# Nanobody substitutions against a Clostridium DUF1659 protein

Our target is a DUF1659 domain-containing protein from Clostridium.

Target sequence, possibly a single domain: MEITTLTKKSLVLKYEVYNPEEDKNIPTSQKFSNIKTNASDEALKNVGEKLAVLINSTGVFIKKEENYIFD

Starting nanobody, numbered sequentially along the chain: QVQLVESGGGLVQAGGSLTLSCVASGRTSSIYSMGWFRQAPGKEREFVAAINWIDGSTNYADSVKGRFTISRDDAKNTVYLQMNSLKPEETAVYYCAAIARISDDDPDEAALYWGQGTQVTVSS

Every structure and binding effect we discuss comes from computation rather than measurement.

## 1. Asn52Phe

In the Asn52Phe variant, the predicted bond with the target is weaker than in the parent sequence, our name for the best design so far. In CDR2, the asparagine only grazes target Ile55. With phenylalanine, the complex cannot be modelled reliably, so contacts offer no explanation.

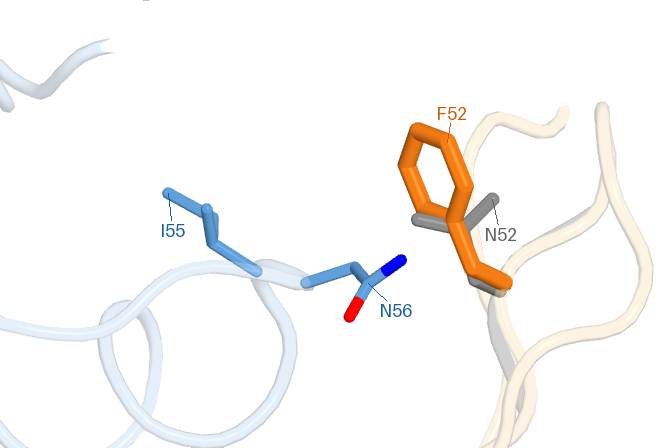
Asn52Phe near target Ile55 and Asn56, with the old side chain gray, the new one orange and target residues blue. Only one of the repeated predictions is pictured each time, with dashes for its possible hydrogen bonds; the text follows the consensus of the predictions, so the two can differ.

## 2. Glu109Asp and Ala111Asp

Introduced together, Glu109Asp and Ala111Asp are a predicted improvement for binding. Both lie in CDR3. Glu109 has a salt bridge to target Lys8 and hydrogen-bonds to target Ser33. The shorter aspartate gives up the bridge, but rests against target Lys31 and bonds to both the side chain and backbone of that serine.

Ala111 merely brushes target Phe32, whereas Asp111 packs against and hydrogen-bonds to target Asn34. Binder Asp108 also gains a backbone hydrogen bond to target Gln30. Short polar groups seem to suit this polar loop, though we cannot divide the credit. We carry both forward.

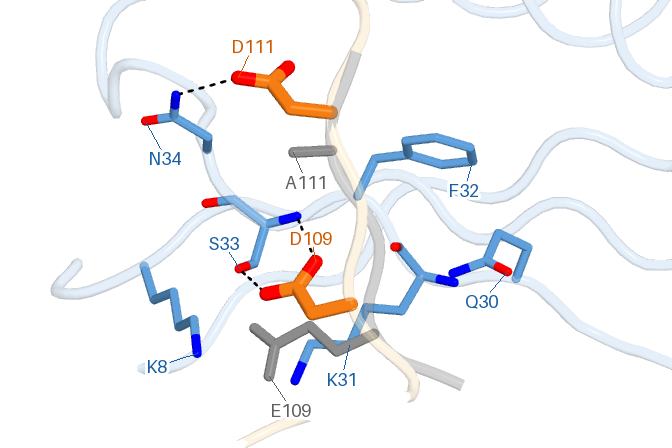
Glu109Asp and Ala111Asp with target Lys8 and Gln30 through Asn34.

## 3. Ser33Phe

Here's what Ser33Phe does to this binder: it sharply lowers predicted affinity. The CDR1 serine hydrogen-bonds to the backbone of target Leu54. Phenylalanine is much larger and has no hydroxyl for that job, which may be why no dependable binding arrangement emerges.

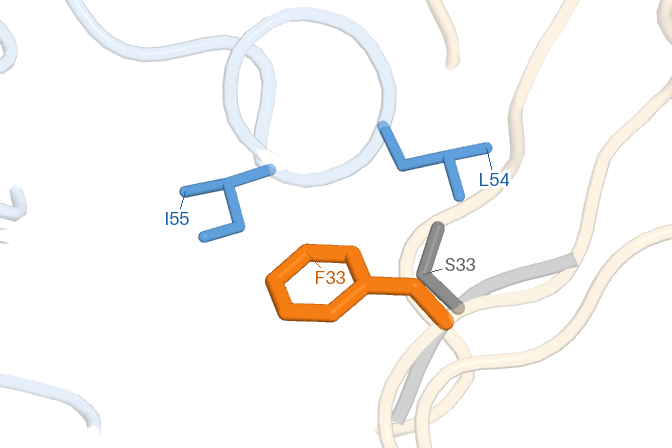
Ser33Phe beside target Leu54 and Ile55.

## 4. Ile99Gly

Once Ile99Gly is made, the modelled interaction is severely undermined. Ile99, in CDR3, nestles against target Phe32, Leu51 and Leu54, a hydrophobic patch spanning strand and helix. The variant's position on the target is uncertain, but glycine presumably leaves that patch unfilled and loosens the loop.

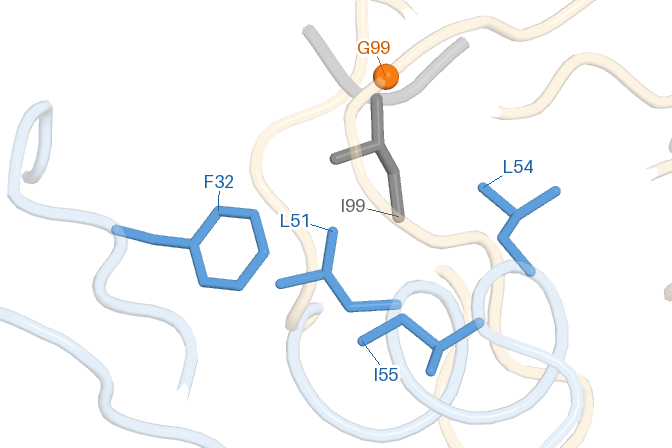
Ile99Gly, laid onto the parent's pose, with target Phe32, Leu51, Leu54 and Ile55.

## 5. Ile99Tyr and Ala110Tyr

With Ile99Tyr and Ala110Tyr, the predicted bond is far weaker than in the parent sequence. Ile99 covers the hydrophobic patch, while Ala110 lies against target Gln30 and Phe32 and pairs backbone to backbone with target Lys31. We get no trustworthy complex for the variant. Two large rings near target Phe32 may be too crowded, but neither can be blamed individually.

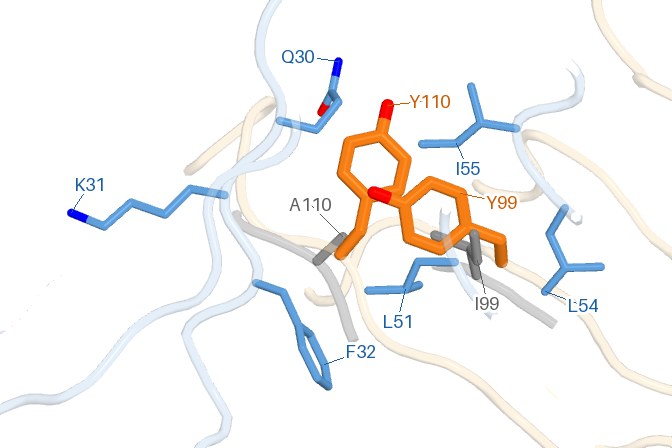
Ile99Tyr and Ala110Tyr with target Gln30, Lys31, Phe32, Leu51, Leu54 and Ile55.

## 6. Ala110His

Introduced into this binder, Ala110His is a computed improvement for binding. Histidine keeps alanine's partners, target Gln30 and Phe32, and the backbone bond to target Lys31. Its ring plausibly covers more of that strand. Elsewhere, binder Tyr32 settles against target Ile55, while Asp108 loses its bond to target Gln30 and Asp109 its bonds to target Ser33. His110 joins the parent sequence.

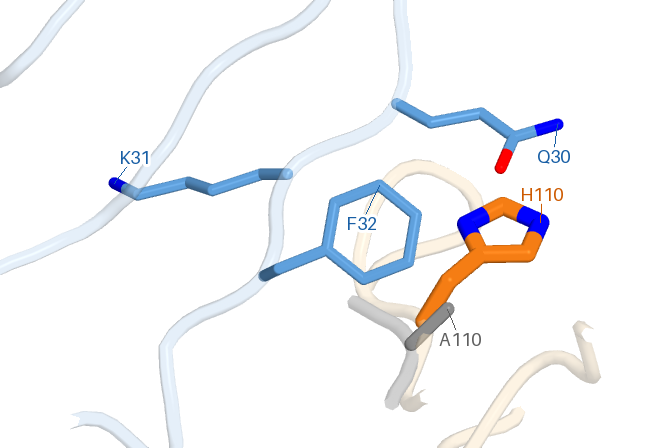
Ala110His against target Gln30, Lys31 and Phe32.

## 7. Ala97Ile

Here's what Ala97Ile does: it greatly lowers expected affinity. Alanine, at the base of CDR3, hardly reaches target Leu54, and isoleucine packs against it. So why does an added contact hurt? The contacts don't tell us, although a branched side chain might strain this spot.

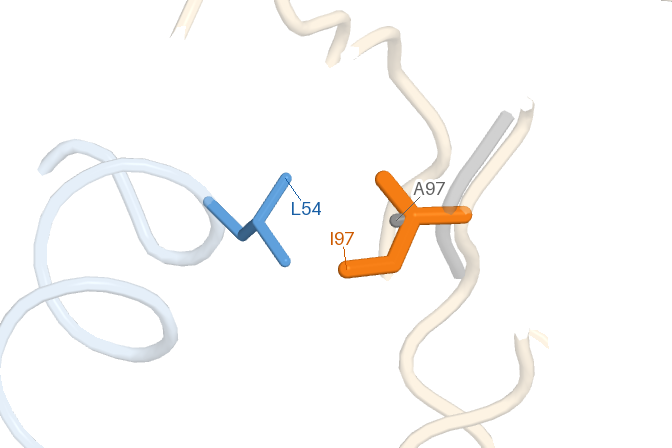
Ala97Ile next to target Leu54.

## 8. Tyr32Trp and Leu112Trp

Once Tyr32Trp and Leu112Trp are made, the predicted interaction is badly undermined. In CDR1, residue 32 leaves target Ile55 for target Gln30. In CDR3, Leu112 touches target Leu51, and tryptophan extends this to target Phe32 and Val47. Binder His110 gains a hydrogen bond to target Gln30. The bulky rings may distort the fit despite these additions, but we cannot separate their effects.

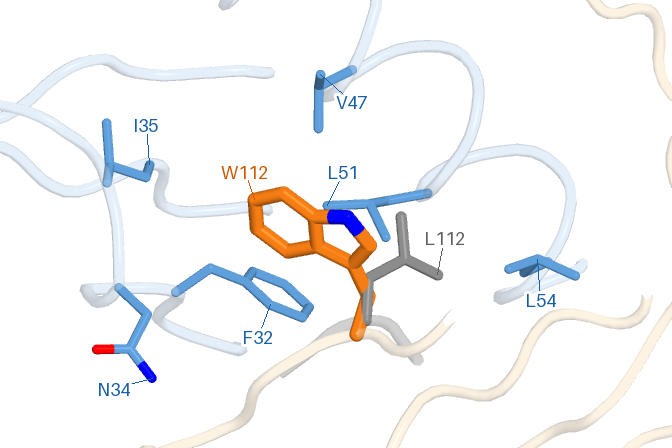
Leu112Trp among target Phe32, Asn34, Ile35, Val47, Leu51 and Leu54.

## 9. Asp108Trp

In the Asp108Trp variant, the modelled bond is weaker than in the parent sequence. This CDR3 position keeps its backbone pairing with target Lys31 but loses aspartate's hydrogen bond to target Ser29. Binder Asp109 regains its bonds to target Ser33, evidently without compensating. A small polar side chain seems better suited to this stretch of strand.

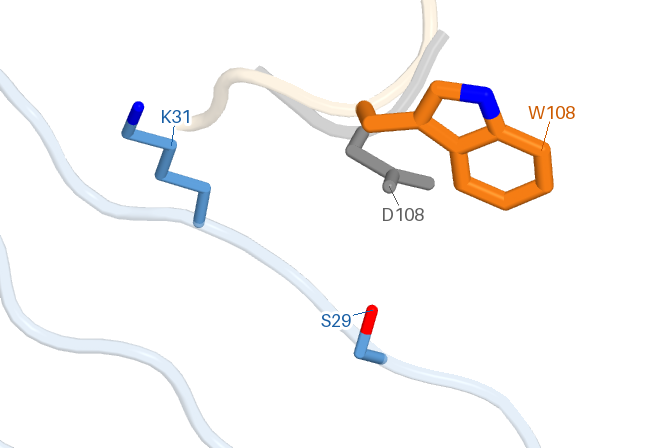
Asp108Trp with target Ser29 and Lys31.

## 10. Ser33Val

Introduced into this binder, Ser33Val is a major predicted setback. Valine packs against target Leu54 but cannot make serine's hydrogen bond to its backbone. Contacts shift widely: binder Arg45 meets target Lys50, and binder Asp106 and Asp109 engage target Lys31, while binder Tyr32 and Thr58 release target Ile55 and Asn56. Taken with the phenylalanine result, this suggests that the small hydroxyl anchors the interface.

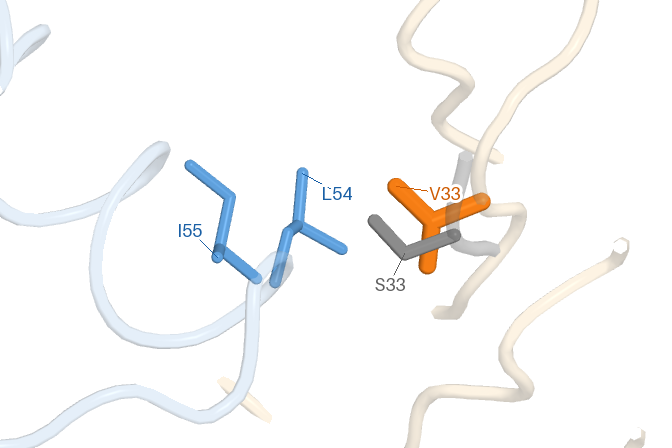
Ser33Val beside target Leu54 and Ile55.

## 11. Asp111Asn and Leu112Val

Here's what Asp111Asn and Leu112Val do together: they lower computed affinity. Asn111 loses aspartate's hydrogen bond and packing with target Asn34. The shorter Val112 still reaches target Leu51, but framework Trp114 slips off target Lys50. Either loss could matter.

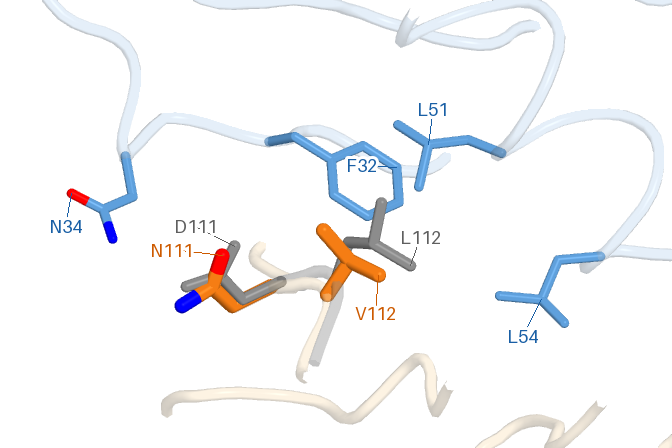
Asp111Asn and Leu112Val with target Phe32, Asn34, Leu51 and Leu54.

## 12. Ile102Met

Once Ile102Met is made, the predicted interaction is preserved at about the parent's level. In CDR3, isoleucine skims target Asn34, and flexible methionine lies against it. Binder Tyr32 and Asp109 add hydrogen bonds to target Tyr15 and Ser33, respectively. These additions appear to be worth little, and we keep isoleucine.

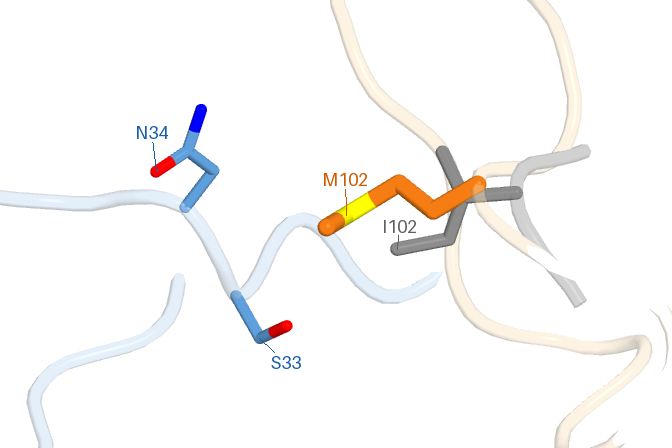
Ile102Met near target Ser33 and Asn34.

## 13. Asn52Phe

In the Asn52Phe variant, now built on Asp109, His110 and Asp111, the predicted bond is stronger than in the parent sequence. Where asparagine just grazes target Ile55, the ring covers target Leu54, Ile55 and Asn56, and binder Tyr32 bonds to the backbone of Asn56. Burying this partly hydrophobic helix end apparently outweighs the contacts lost by binder Ala50, Thr58 and Asn59 with target Leu54, Asn56 and Val53, respectively.

Recall that the same substitution is a predicted setback in design 1. Only CDR3 differs, so perhaps the revised loop steadies an arrangement the ring can use. We carry Phe52 forward.

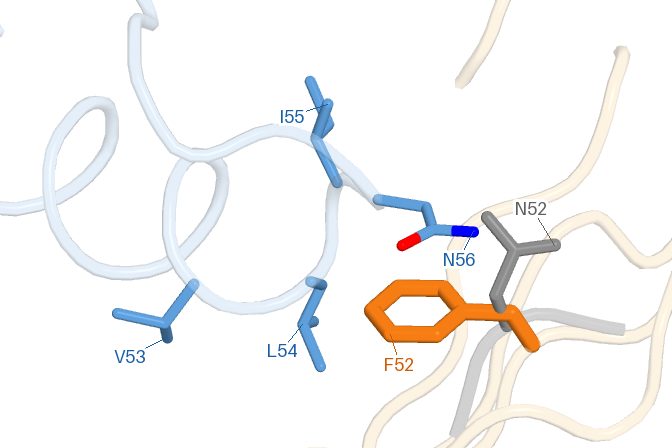
Asn52Phe with target Val53, Leu54, Ile55 and Asn56.

## 14. Arg101Pro

Introduced into this binder, Arg101Pro is a setback for modelled binding. Neither residue keeps a stable contact with the target, and binder Asp109 even regains its bonds to target Ser33. Contacts don't explain this one; proline's rigid backbone may restrict the shape of CDR3.

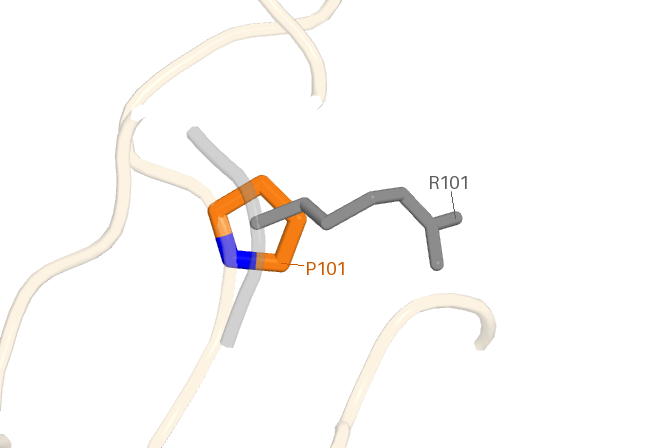
Arg101Pro, with no target residue close enough to draw.

## 15. Ile54Asn

Here's what Ile54Asn does: it leaves predicted affinity essentially unchanged. The CDR2 isoleucine has no persistent target partner, while asparagine hydrogen-bonds to target Asn56. That bond probably just replaces one with water. The parent sequence stays.

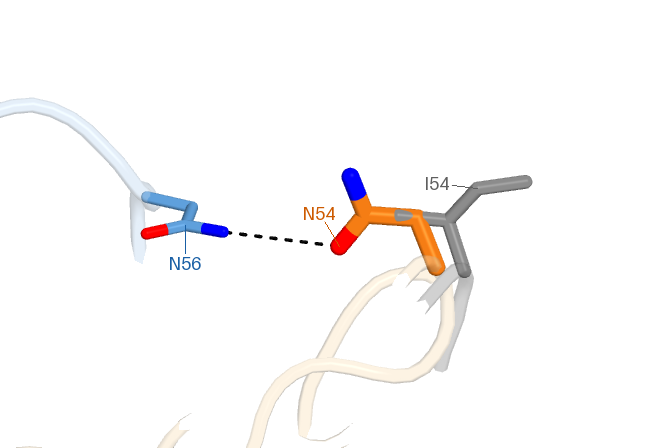
Ile54Asn beside target Asn56.

## 16. Ile102Leu

Once Ile102Leu is made, the computed interaction stays much as in the parent sequence. Isoleucine now has no lasting target contact, whereas leucine meets target Asn34. Binder Ile99 also reaches target Ile55, and Asp109 bonds to target Ser33. As with methionine, a nonpolar chain against a polar amide seems to offer little, so isoleucine remains.

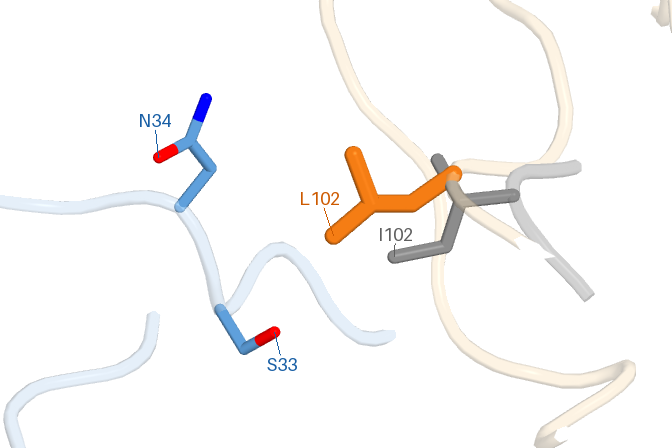
Ile102Leu near target Ser33 and Asn34.

## 17. Met34Ala

In the Met34Ala variant, the predicted bond is about as strong as in the parent sequence. Either CDR1 residue only brushes target Leu54, suggesting that this side chain contributes little to the interface. We retain methionine.

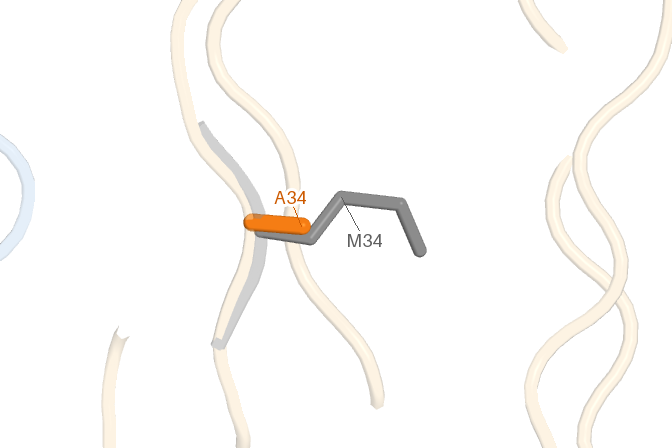
Met34Ala, with no target residue near enough to show.

## 18. Gly35Thr and Ile99Ala

Introduced together, Gly35Thr and Ile99Ala are a large predicted setback. Gly35, in CDR1, sits just within reach of target Leu54, and Ile99 fills the hydrophobic patch. The variant cannot be placed with confidence. Alanine may underfill the patch, as glycine seems to, but threonine could also crowd the interface.

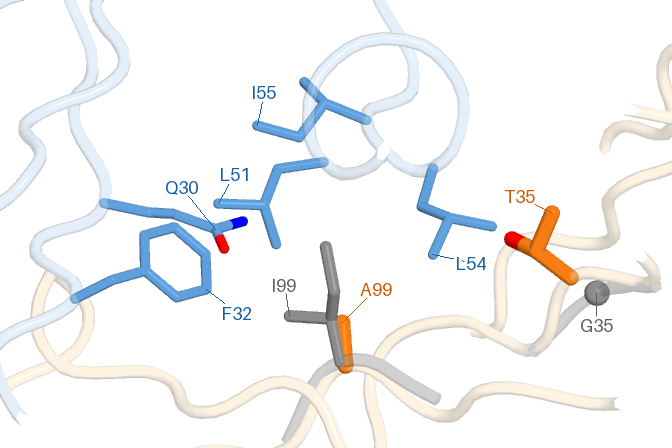
Gly35Thr and Ile99Ala, laid onto the parent's pose, with target Gln30, Phe32, Leu51, Leu54 and Ile55.

## What the target wants

The best design overall is design 13, carrying Asn52Phe, Glu109Asp, Ala110His and Ala111Asp. It has a confidently modelled interface and is predicted to bind far better than the start.

Final sequence: QVQLVESGGGLVQAGGSLTLSCVASGRTSSIYSMGWFRQAPGKEREFVAAIFWIDGSTNYADSVKGRFTISRDDAKNTVYLQMNSLKPEETAVYYCAAIARISDDDPDDHDLYWGQGTQVTVSS

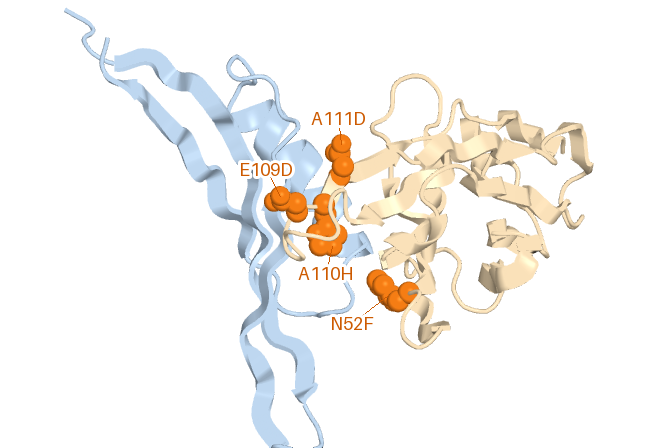
The final complex, with the target pale blue, the binder pale orange and side chains that differ from the start as orange spheres.

The predictions favor a fitted hydrophobic surface over the target's helix and Phe32. Binder Ile99 supplies a medium-sized aliphatic chain at the center, with Leu112 alongside. Framework Phe37, Phe47 and Trp114, never varied here, cover target Lys50, Val53 and Leu54. At the helix end, the models favor the small hydroxyl of binder Ser33 and, with the revised CDR3, an aromatic ring at 52.

Along the target's strand, they favor backbone pairing with its Lys31 through binder positions 108 and 110, with aspartate at the first and histidine at the second. Aspartates at 109 and 111 are favored as a pair, with Asp111 holding target Asn34.

The predictions argue against hydrophobic replacements for binder Ser33, glycine at 99, isoleucine at 97, proline at 101 and tryptophan at 108. Paired tyrosines at 99 and 110, or tryptophans at 32 and 112, also fare poorly. The changes tried at binder positions 34, 54 and 102 make little predicted difference, reminding us that an extra contact need not make a better design.